# Mutating a minibinder against a Paenibacillus DNA starvation/stationary phase protection protein

Target sequence: MANSEARSTGKTKKSSLEQLLNEQVANLNVLYVKLHNYHWYVKGSNFFRLHAKFEELYNEVSAQMDAIAERMLSLKWNPAASLKEYLELATIQEAGGKEEPQAMVQHLLEDLATLTEAYNEGIPLADKAEDNATSDLLTGYIGSLEKQMWMLRAYLD

Starting binder sequence: QLLTEDEVRAVLRERRRLWRERRAALRSGRSSAEIEARLTELRAQLVPFYVAPTRAAVRLMREVRRE

The two are predicted to dock like this:
């Protein structure tokens, strides 16, 4: 009898898919703020292009954040929804505040790779759960992020 | 200098370990500043890896995640 109550207190809790999606919500939020930092503080000969590009990116990040969080709610899961939770769960570093434009783009490549890796891991988890809607959602975002990474690599070339 | 695939795996393992330590530090109210500095150092080592073709990078990150 004690074992059944102990098991109900958190040992049989969140699935790997739930944890992964929640970490993505946190990462997308941290990246959203980071992209605003880059958008505001970028300077130099590429200012107009990078200023616009970082805005394009944070709009895409915001859309993914909302879609992932609402997918979690549709599955009866509770997404992280506070700055404290985002910082605790995230695996994306905040902006340092002094990056040159080349470093900004290099750091974004790491961050987009982090997001993409997690989405790729989520596909087989969603498939195993027979959750086609989540699998399709993540598949679309993988394509979008890989396109963004190609463009950022082209900037560095 | 370019890292070998085994060296990239080693750096990615250390990166994943540091992120877990950072989460624990934040949850206990401890400073994460030294952990953040180490993560910055690892990012610098991985720059050539992140500019490589995306599928190879994602594959290695997934392998390390699954450990």
């Amino acid at each position: 009898m004690a074992n059944s109550e102990a098991r109900s207190t958190g040992k049989t809790k969140k699935s790997s898919l739930e944890q992964l999606l929640n970490e993505q919500v946190a990462n997308l939020n941290v990246l959203y703020v980071k992209l605003h930092n880059y958008h505001w503080y970028v300077k130099g000969s590429n200012f107009f292009r990078l200023h616009a590009k970082f805005e394009e990116l944070y709009n895409e990040v915001s859309a993914q954040m909302d879609a992932i969080a609402e997918r979690m709610l549709s599955l009866k899961w509770n997404p992280a929804a506070s700055l404290k939770e985002y910082l605790e769960l995230a695996t994306i570093q905040e902006a340092g505040g002094k990056e040159e434009p080349q470093a900004m783009v290099q750091h974004l490549l790491e961050d987009l790779a982090t997001l993409t890796e997690a989405y790729n891991e989520g596909i087989p988890l969603a498939d195993k759960a027979e959750d086609n809607a989540t699998s399709d959602l993540l598949t679309g975002y993988i394509g979008s992020l890989e396109k963004q990474m190609w463009m950022l690599r082209a900037y560095l070339d | 200098q370019l890292l070998t695939e085994d060296e990239v795996r080693a750096v990615l393992r250390e990166r994943r370990r540091l992120w877990r330590e950072r989460r624990a530090a934040l949850r206990s109210g401890r400073s994460s500043a030294e952990i953040e500095a180490r993560l910055t150092e690892l990012r610098a080592q991985l720059v050539p890896f992140y500019v490589a073709p995306t599928r190879a990078a994602v594959r290695l990150m997934r392998e390390v995640r699954r450990e």

All structures and effects on binding described here are computed predictions, not measurements.

## Leucine 39 to phenylalanine

According to the structural model, changing the binder's leucine 39 to phenylalanine greatly decreases binding relative to the incumbent, the best design so far and at this point the starting one. Leu39, on helix 2, only grazes target Gln93, yet the mutant cannot be placed confidently on the target. So small a contact does not explain the result, though the rigid ring may disturb the binder's own packing.

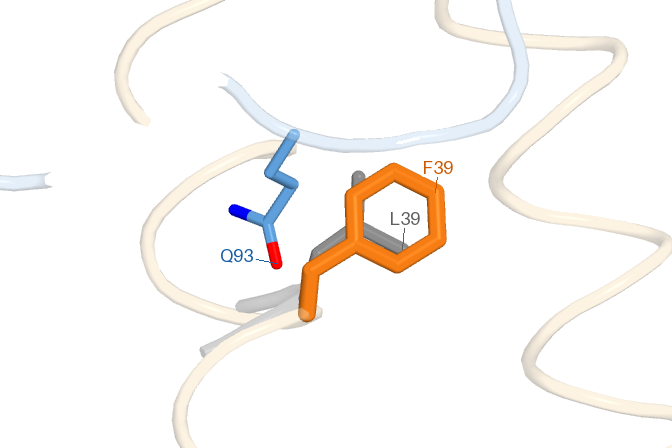
Leucine 39 to phenylalanine near target Gln93, with the old side chain gray, the new one orange and the target's residues blue. Only one of the repeated predictions is pictured each time, with dashes for its possible hydrogen bonds; the description keeps to bonds found in a majority of the models.

## Tyrosine 50 to asparagine, valine 58 to alanine, arginine 62 to isoleucine

There is reason to expect that these mutations make binding much weaker. In the incumbent, Tyr50 on helix 2 rests against target Leu109, Glu110 and Ala113. On helix 3, Val58 brushes target Glu117 and Arg62 lies against target Asn120. The mutant has no reliable bound structure. Every replacement is smaller, so lost surface is a plausible cause, but no single mutation can be blamed.

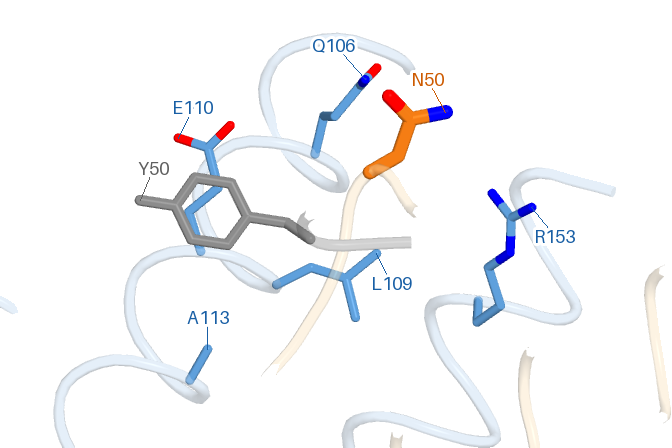
Tyrosine 50 to asparagine, with target Leu109, Glu110, Ala113 and Arg153.

## Threonine 54 to tryptophan

The likely outcome of threonine 54 to tryptophan is a far looser binder than the incumbent. Thr54, on helix 3, has no consistent target contact, whereas the tryptophan lies against target Ala113, Thr116, Glu146 and Met149 and hydrogen-bonds to Glu146. Meanwhile, the backbones of binder Tyr50 and Val51 lose their hydrogen bonds to target Arg153. The ring may win its contacts by unseating its neighbors.

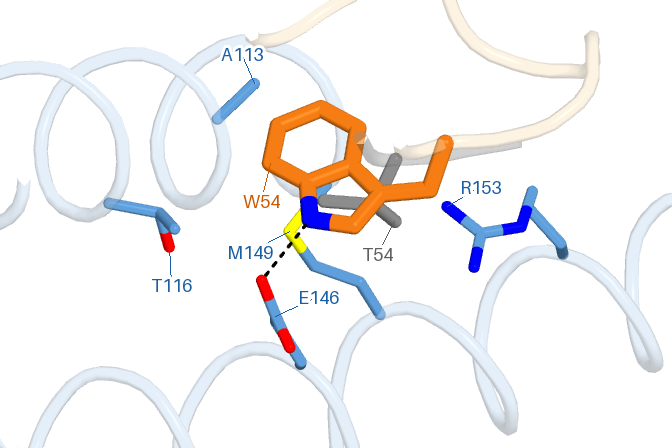
Threonine 54 to tryptophan, with target Ala113, Thr116, Glu146, Met149 and Arg153.

## Valine 47 to serine

The valine 47 to serine mutant probably binds about as well as the incumbent, which stays. On helix 2, valine's packing against target Gln106 gives way to hydrogen bonds from serine to target Gln106 and Glu110. Binder Arg15 also switches its salt bridge from target Glu110 to Glu117. These polar surroundings appear to accept either a hydroxyl or a small hydrophobic group.

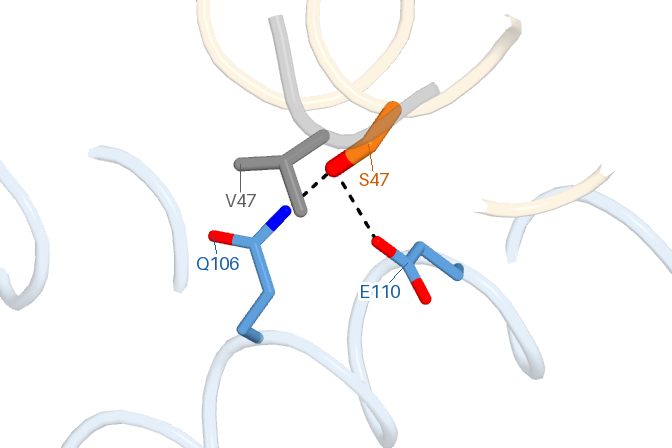
Valine 47 to serine, with target Gln106 and Glu110.

## Glutamate 36 to phenylalanine, arginine 43 to lysine, alanine 52 to threonine

The model predicts a large decrease in binding for this set of helix 2 mutations. In the incumbent, the Glu36 backbone hydrogen-bonds to target Gln93, and Ala52 just reaches target Arg153. Arg43 lies against target His107 and Glu110 and hydrogen-bonds to the histidine. The mutant yields no trustworthy complex. Lysine keeps arginine's charge but lacks its flat guanidinium group, which may matter, although either companion mutation could be responsible.

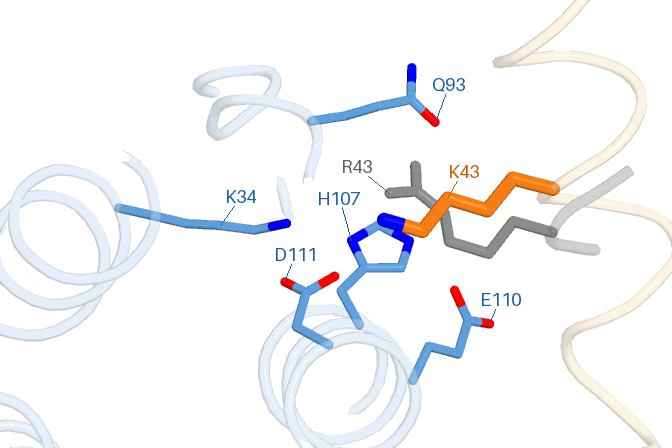
Arginine 43 to lysine, with target Lys34, His107 and Glu110.

## Leucine 39 to phenylalanine, tyrosine 50 to phenylalanine, arginine 66 to serine

We can expect much weaker binding from this combination. It removes the hydroxyl from Tyr50 and shortens Arg66, which lies against target Glu121, and the model finds no convincing placement. Phe39 has already had that effect alone, so we learn little about the other mutations.

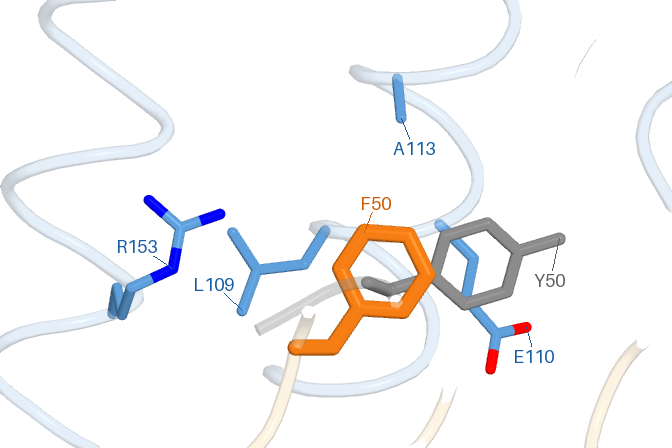
Tyrosine 50 to phenylalanine, with target Leu109, Glu110, Ala113 and Arg153.

## Tryptophan 19 to arginine, valine 51 to serine, valine 58 to phenylalanine

This mutant is likely far looser than the incumbent. Trp19, on helix 1, covers the target loop from Ala90 to Gln93, while arginine engages only Thr91, packing on it and hydrogen-bonding to its backbone. Ser51 loses the backbone hydrogen bond that Val51 makes to target Arg153. Phe58 gains contact with target Ala113, Thr116 and Met149, but that evidently does not rescue the combination.

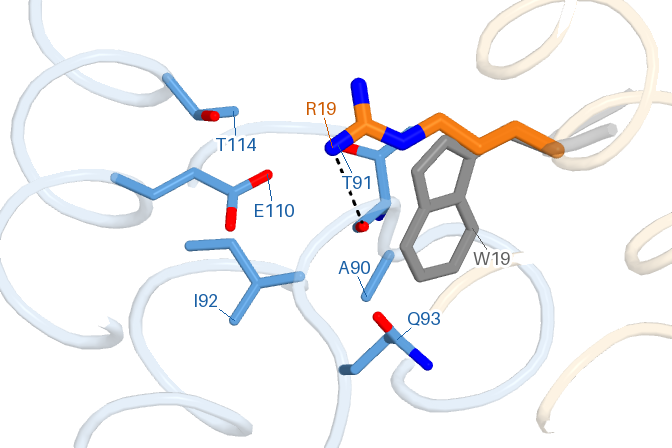
Tryptophan 19 to arginine, with target Ala90, Thr91, Ile92 and Gln93.

## Arginine 22 to proline, arginine 23 to asparagine, arginine 43 to tyrosine

Together these mutations probably give much worse binding, and no dependable complex emerges. In the incumbent, Arg22 and Arg23 on helix 1 hydrogen-bond to the target backbone across Leu87, Glu88 and Leu89, and binder Arg23 forms a salt bridge with target Glu23. Proline tends to break helices, asparagine is short and uncharged, and tyrosine replaces the arginine beside target His107. Any of these could contribute.

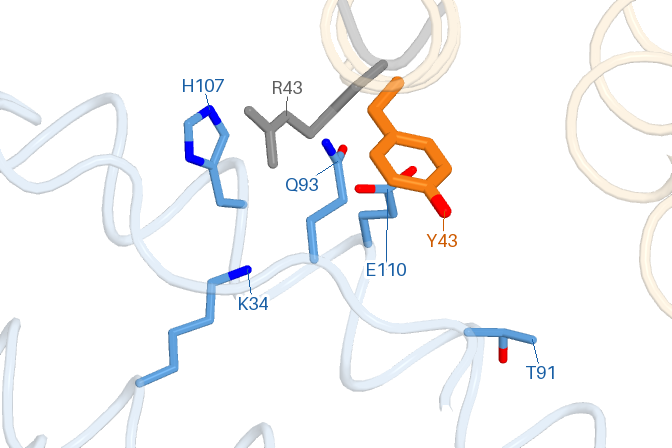
Arginine 43 to tyrosine, with the mutant laid onto the earlier design's pose near target Lys34, His107 and Glu110.

## Tyrosine 50 to phenylalanine

According to the structural model, tyrosine 50 to phenylalanine alone greatly increases binding, and this mutant becomes the incumbent. The ring still rests on target Glu110 and Ala113, though its contact with Leu109 and the backbone hydrogen bond to Arg153 disappear. Binder Arg62 gains a hydrogen bond to the backbone of target Asn120.

The contacts alone do not explain so large a gain. One possibility is that the site suits a ring but makes a hydroxyl costly to bury. The earlier mutant containing Phe50 was presumably held back by its other mutations.

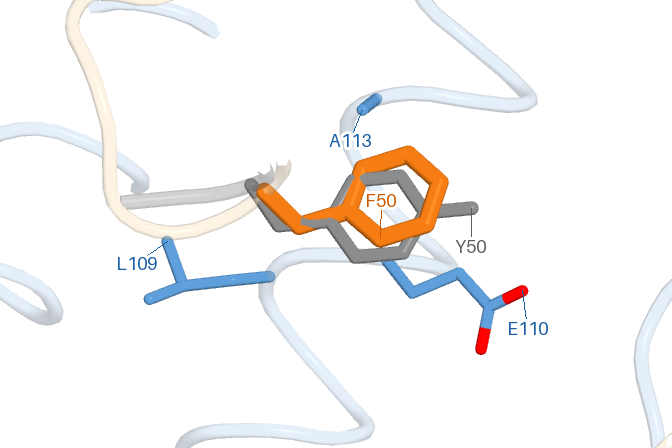
Tyrosine 50 to phenylalanine, with target Leu109, Glu110 and Ala113.

## Tryptophan 19 to histidine

There is reason to expect that tryptophan 19 to histidine makes binding much weaker than in the new incumbent. The smaller ring packs on target Thr91 and hydrogen-bonds to its backbone, but gives up Ala90, Ile92 and Gln93. Hydrogen bonds from binder Arg15 to target Thr114 and from the binder's Glu36 backbone to target Gln93 also go. In this background, reduced coverage of the loop may be the cost.

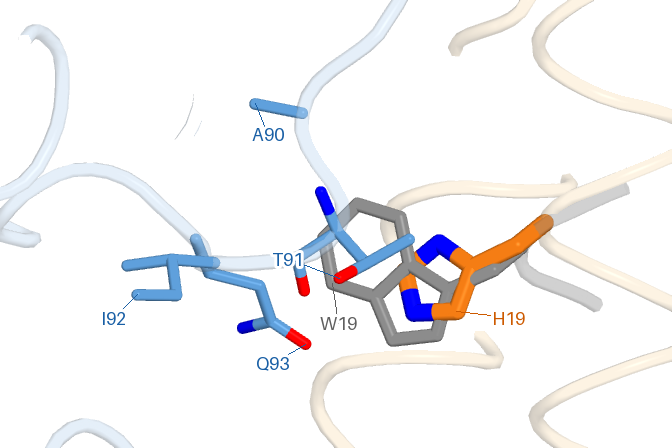
Tryptophan 19 to histidine, with target Ala90, Thr91, Ile92 and Gln93.

## Tryptophan 19 to histidine, valine 47 to isoleucine, proline 53 to aspartate

This mutant is likely tighter than the incumbent and replaces it, so all three mutations join Phe50. His19 again touches only target Thr91, and Ile47 packs on target Gln106 as valine does. Pro53, in the loop between helices 2 and 3, skims target Arg153, while aspartate makes no lasting contact. Binder Val58 now reaches target Ala113, and binder Arg43 loses its hydrogen bond to target His107.

Since His19 alone is unfavorable, Ile47, Asp53 or both apparently compensate, perhaps by adjusting how the helices sit. The contacts do not show which.

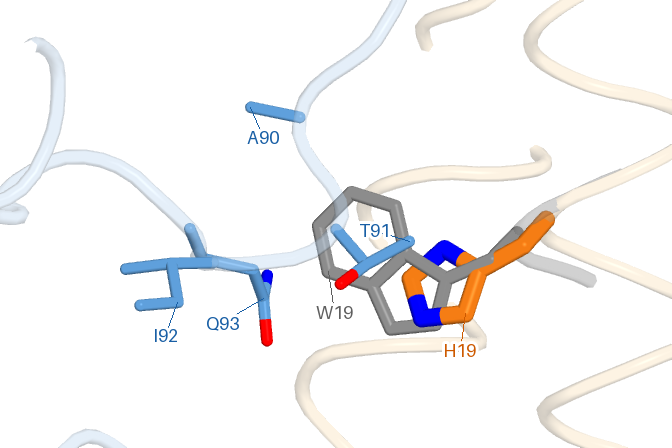
Tryptophan 19 to histidine, with the target loop from Ala90 to Gln93.

## Glutamate 36 to aspartate, arginine 43 to valine, isoleucine 47 to valine

Binding is probably far worse with these mutations. Asp36, like the glutamate, hardly meets target Gln93, and Val47 keeps the contact with target Gln106. Val43 still touches target Glu110 but no longer reaches His107, and binder Thr40 loses its hydrogen bond to target Gln93. Position 43 shows the most direct change, though this mutant does not isolate it.

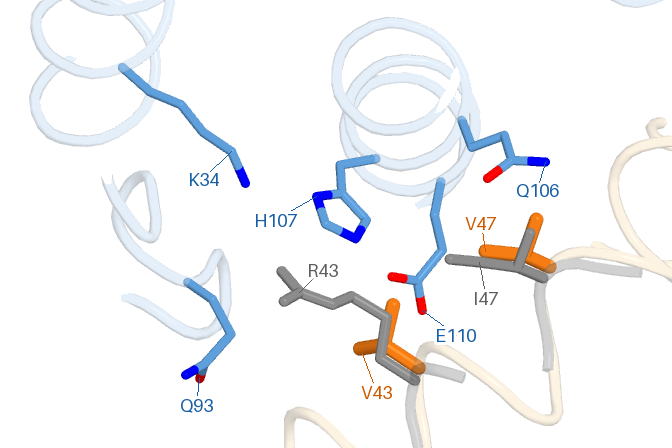
Arginine 43 to valine and isoleucine 47 to valine, with target Gln106, His107 and Glu110.

## Valine 51 to isoleucine, arginine 55 to methionine, arginine 62 to phenylalanine

The model predicts that this combination sharply decreases binding. Ile51 keeps target Leu156, trades Leu109 for Gln106 and gains a backbone hydrogen bond to Arg153. Met55 and Phe62 still touch target Glu146 and Glu121, respectively, but cannot form the arginines' salt bridges with them. The hydrogen bond from position 62 to the target's Asn120 backbone also goes. Nonpolar contact seems a poor substitute for charge pairing on this acidic surface.

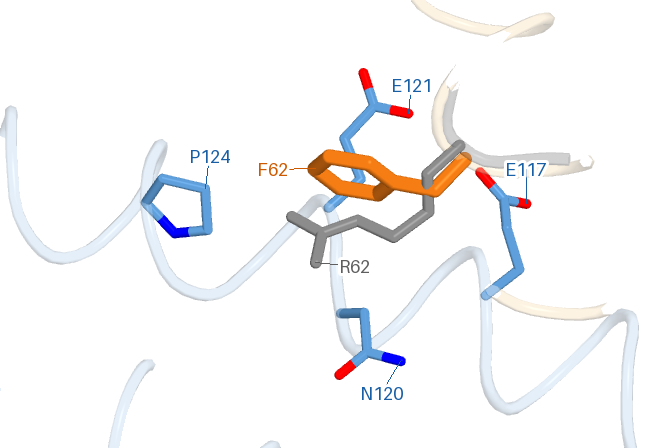
Arginine 62 to phenylalanine, with target Glu117, Asn120, Glu121 and Pro124.

## Arginine 43 to valine

We can expect arginine 43 to valine alone to make binding much weaker. The mutation removes a positive charge close to target Lys34, which might seem helpful, yet the model can no longer place the binder with confidence. Arginine's long reach across target His107 and Glu110 apparently outweighs any repulsion. This fits the poor predictions for every mutant that replaces it.

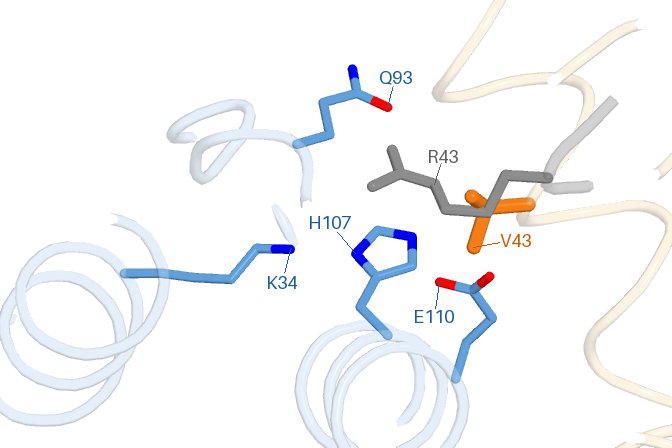
Arginine 43 to valine, with target Lys34, His107 and Glu110.

## Arginine 23 to tyrosine, leucine 26 to glutamate, threonine 40 to tyrosine

The likely result is a binder far looser than the incumbent. Binder Tyr23 rests on target Glu88 but loses the salt bridge to target Glu23 and the hydrogen bonds to the target backbone. Glu26 puts a negative charge near target Glu88 and scarcely touches it, where leucine packs against it. Tyr40 exchanges a hydrogen bond with target Gln93 for contact with His107. Binder Arg22 finds new hydrogen bonds, but these apparently cannot offset the combined losses.

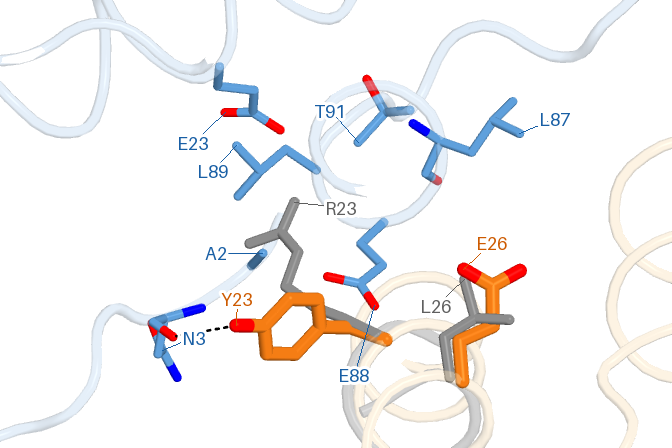
Arginine 23 to tyrosine and leucine 26 to glutamate, with target Glu23, Leu87, Glu88 and Leu89.

## Leucine 26 to valine, valine 58 to threonine, arginine 65 to tyrosine

This mutant probably binds far worse. Val26 loses hold of target Glu88, and Thr58 leaves target Ala113 and Glu117 to hydrogen-bond with Glu146. Tyr65 replaces a salt bridge to target Glu117 with a hydrogen bond and packing. The whole binder shifts, and its Arg15, His19 and Arg22 lose their previous partners, so the effect cannot be assigned to one position.

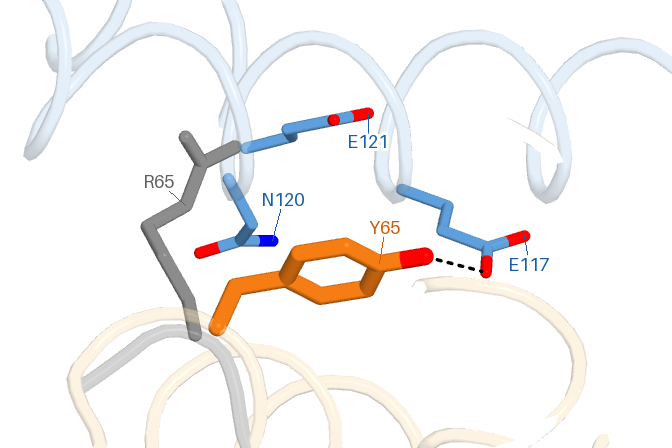
Arginine 65 to tyrosine, with the old binder laid onto the new pose near target Glu117, Asn120 and Glu121.

## Methionine 61 to phenylalanine

According to the structural model, methionine 61 to phenylalanine greatly decreases binding. The ring, on helix 3, keeps methionine's contacts with target Ala113, Thr114 and Glu117 and adds Glu110. However, binder Val51 leaves target Leu109, and binder Arg62 loses its hydrogen bond to target Asn120 and salt bridge to Glu121. Flexible methionine may fit where a rigid ring pushes the helix out of position.

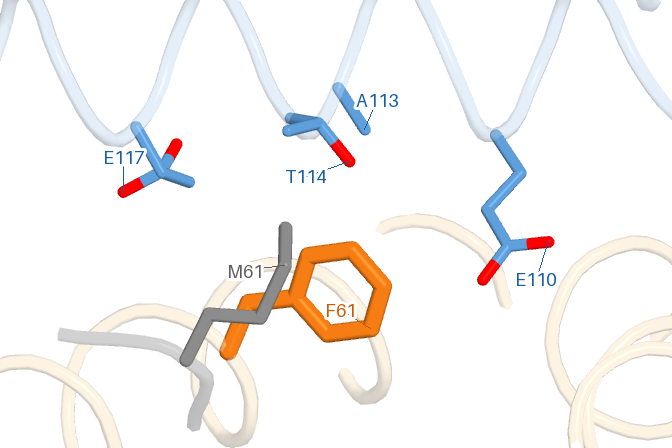
Methionine 61 to phenylalanine, with target Glu110, Ala113, Thr114 and Glu117.

## The final design and what the target favors

The best design carries tryptophan 19 to histidine, valine 47 to isoleucine, tyrosine 50 to phenylalanine and proline 53 to aspartate. It is predicted to bind far better than the start, with a confidently modelled interface.

Final binder sequence: QLLTEDEVRAVLRERRRLHRERRAALRSGRSSAEIEARLTELRAQLIPFFVADTRAAVRLMREVRRE

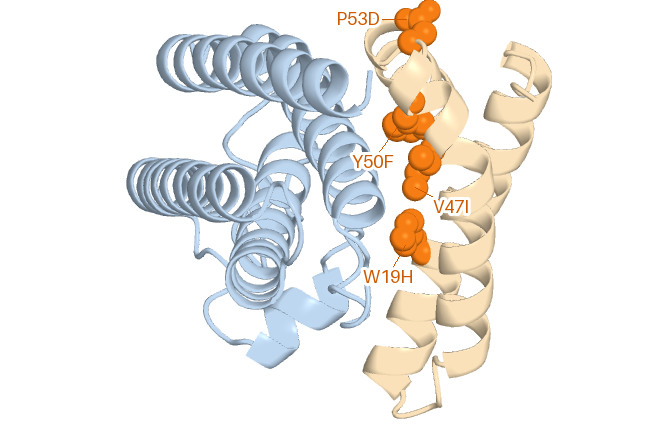
The final complex, with the target pale blue, the binder pale orange and side chains that differ from the start as orange spheres.

The predictions favor a closely fitted nonpolar center around target Leu109 and Ala113, supplied by binder Phe50, Val51, Val58 and Met61. The clearest single gain is phenylalanine over tyrosine at position 50. Position 47, beside target Gln106, is more tolerant, accepting valine, serine or isoleucine in the backgrounds tried.

Around that center, they favor arginines. Binder Arg43 spans target His107 and Glu110, Arg15 pairs with Glu110, Arg55 with Glu146, and Arg62, Arg65 and Arg66 with the acidic patch at Glu117 and Glu121. Binder Arg22 and Arg23 grip the target backbone from Leu87 to Leu89, with Leu26 resting on target Glu88 nearby. Of these residues, only Arg43 is tested alone, so the case for the others is less direct.

The predictions argue against aromatic rings at binder positions 39, 54 and 61, against shortening Arg43, and against histidine at 19 without its accompanying mutations. Above all, they disfavor bulk that adds local contacts while disturbing the fit elsewhere.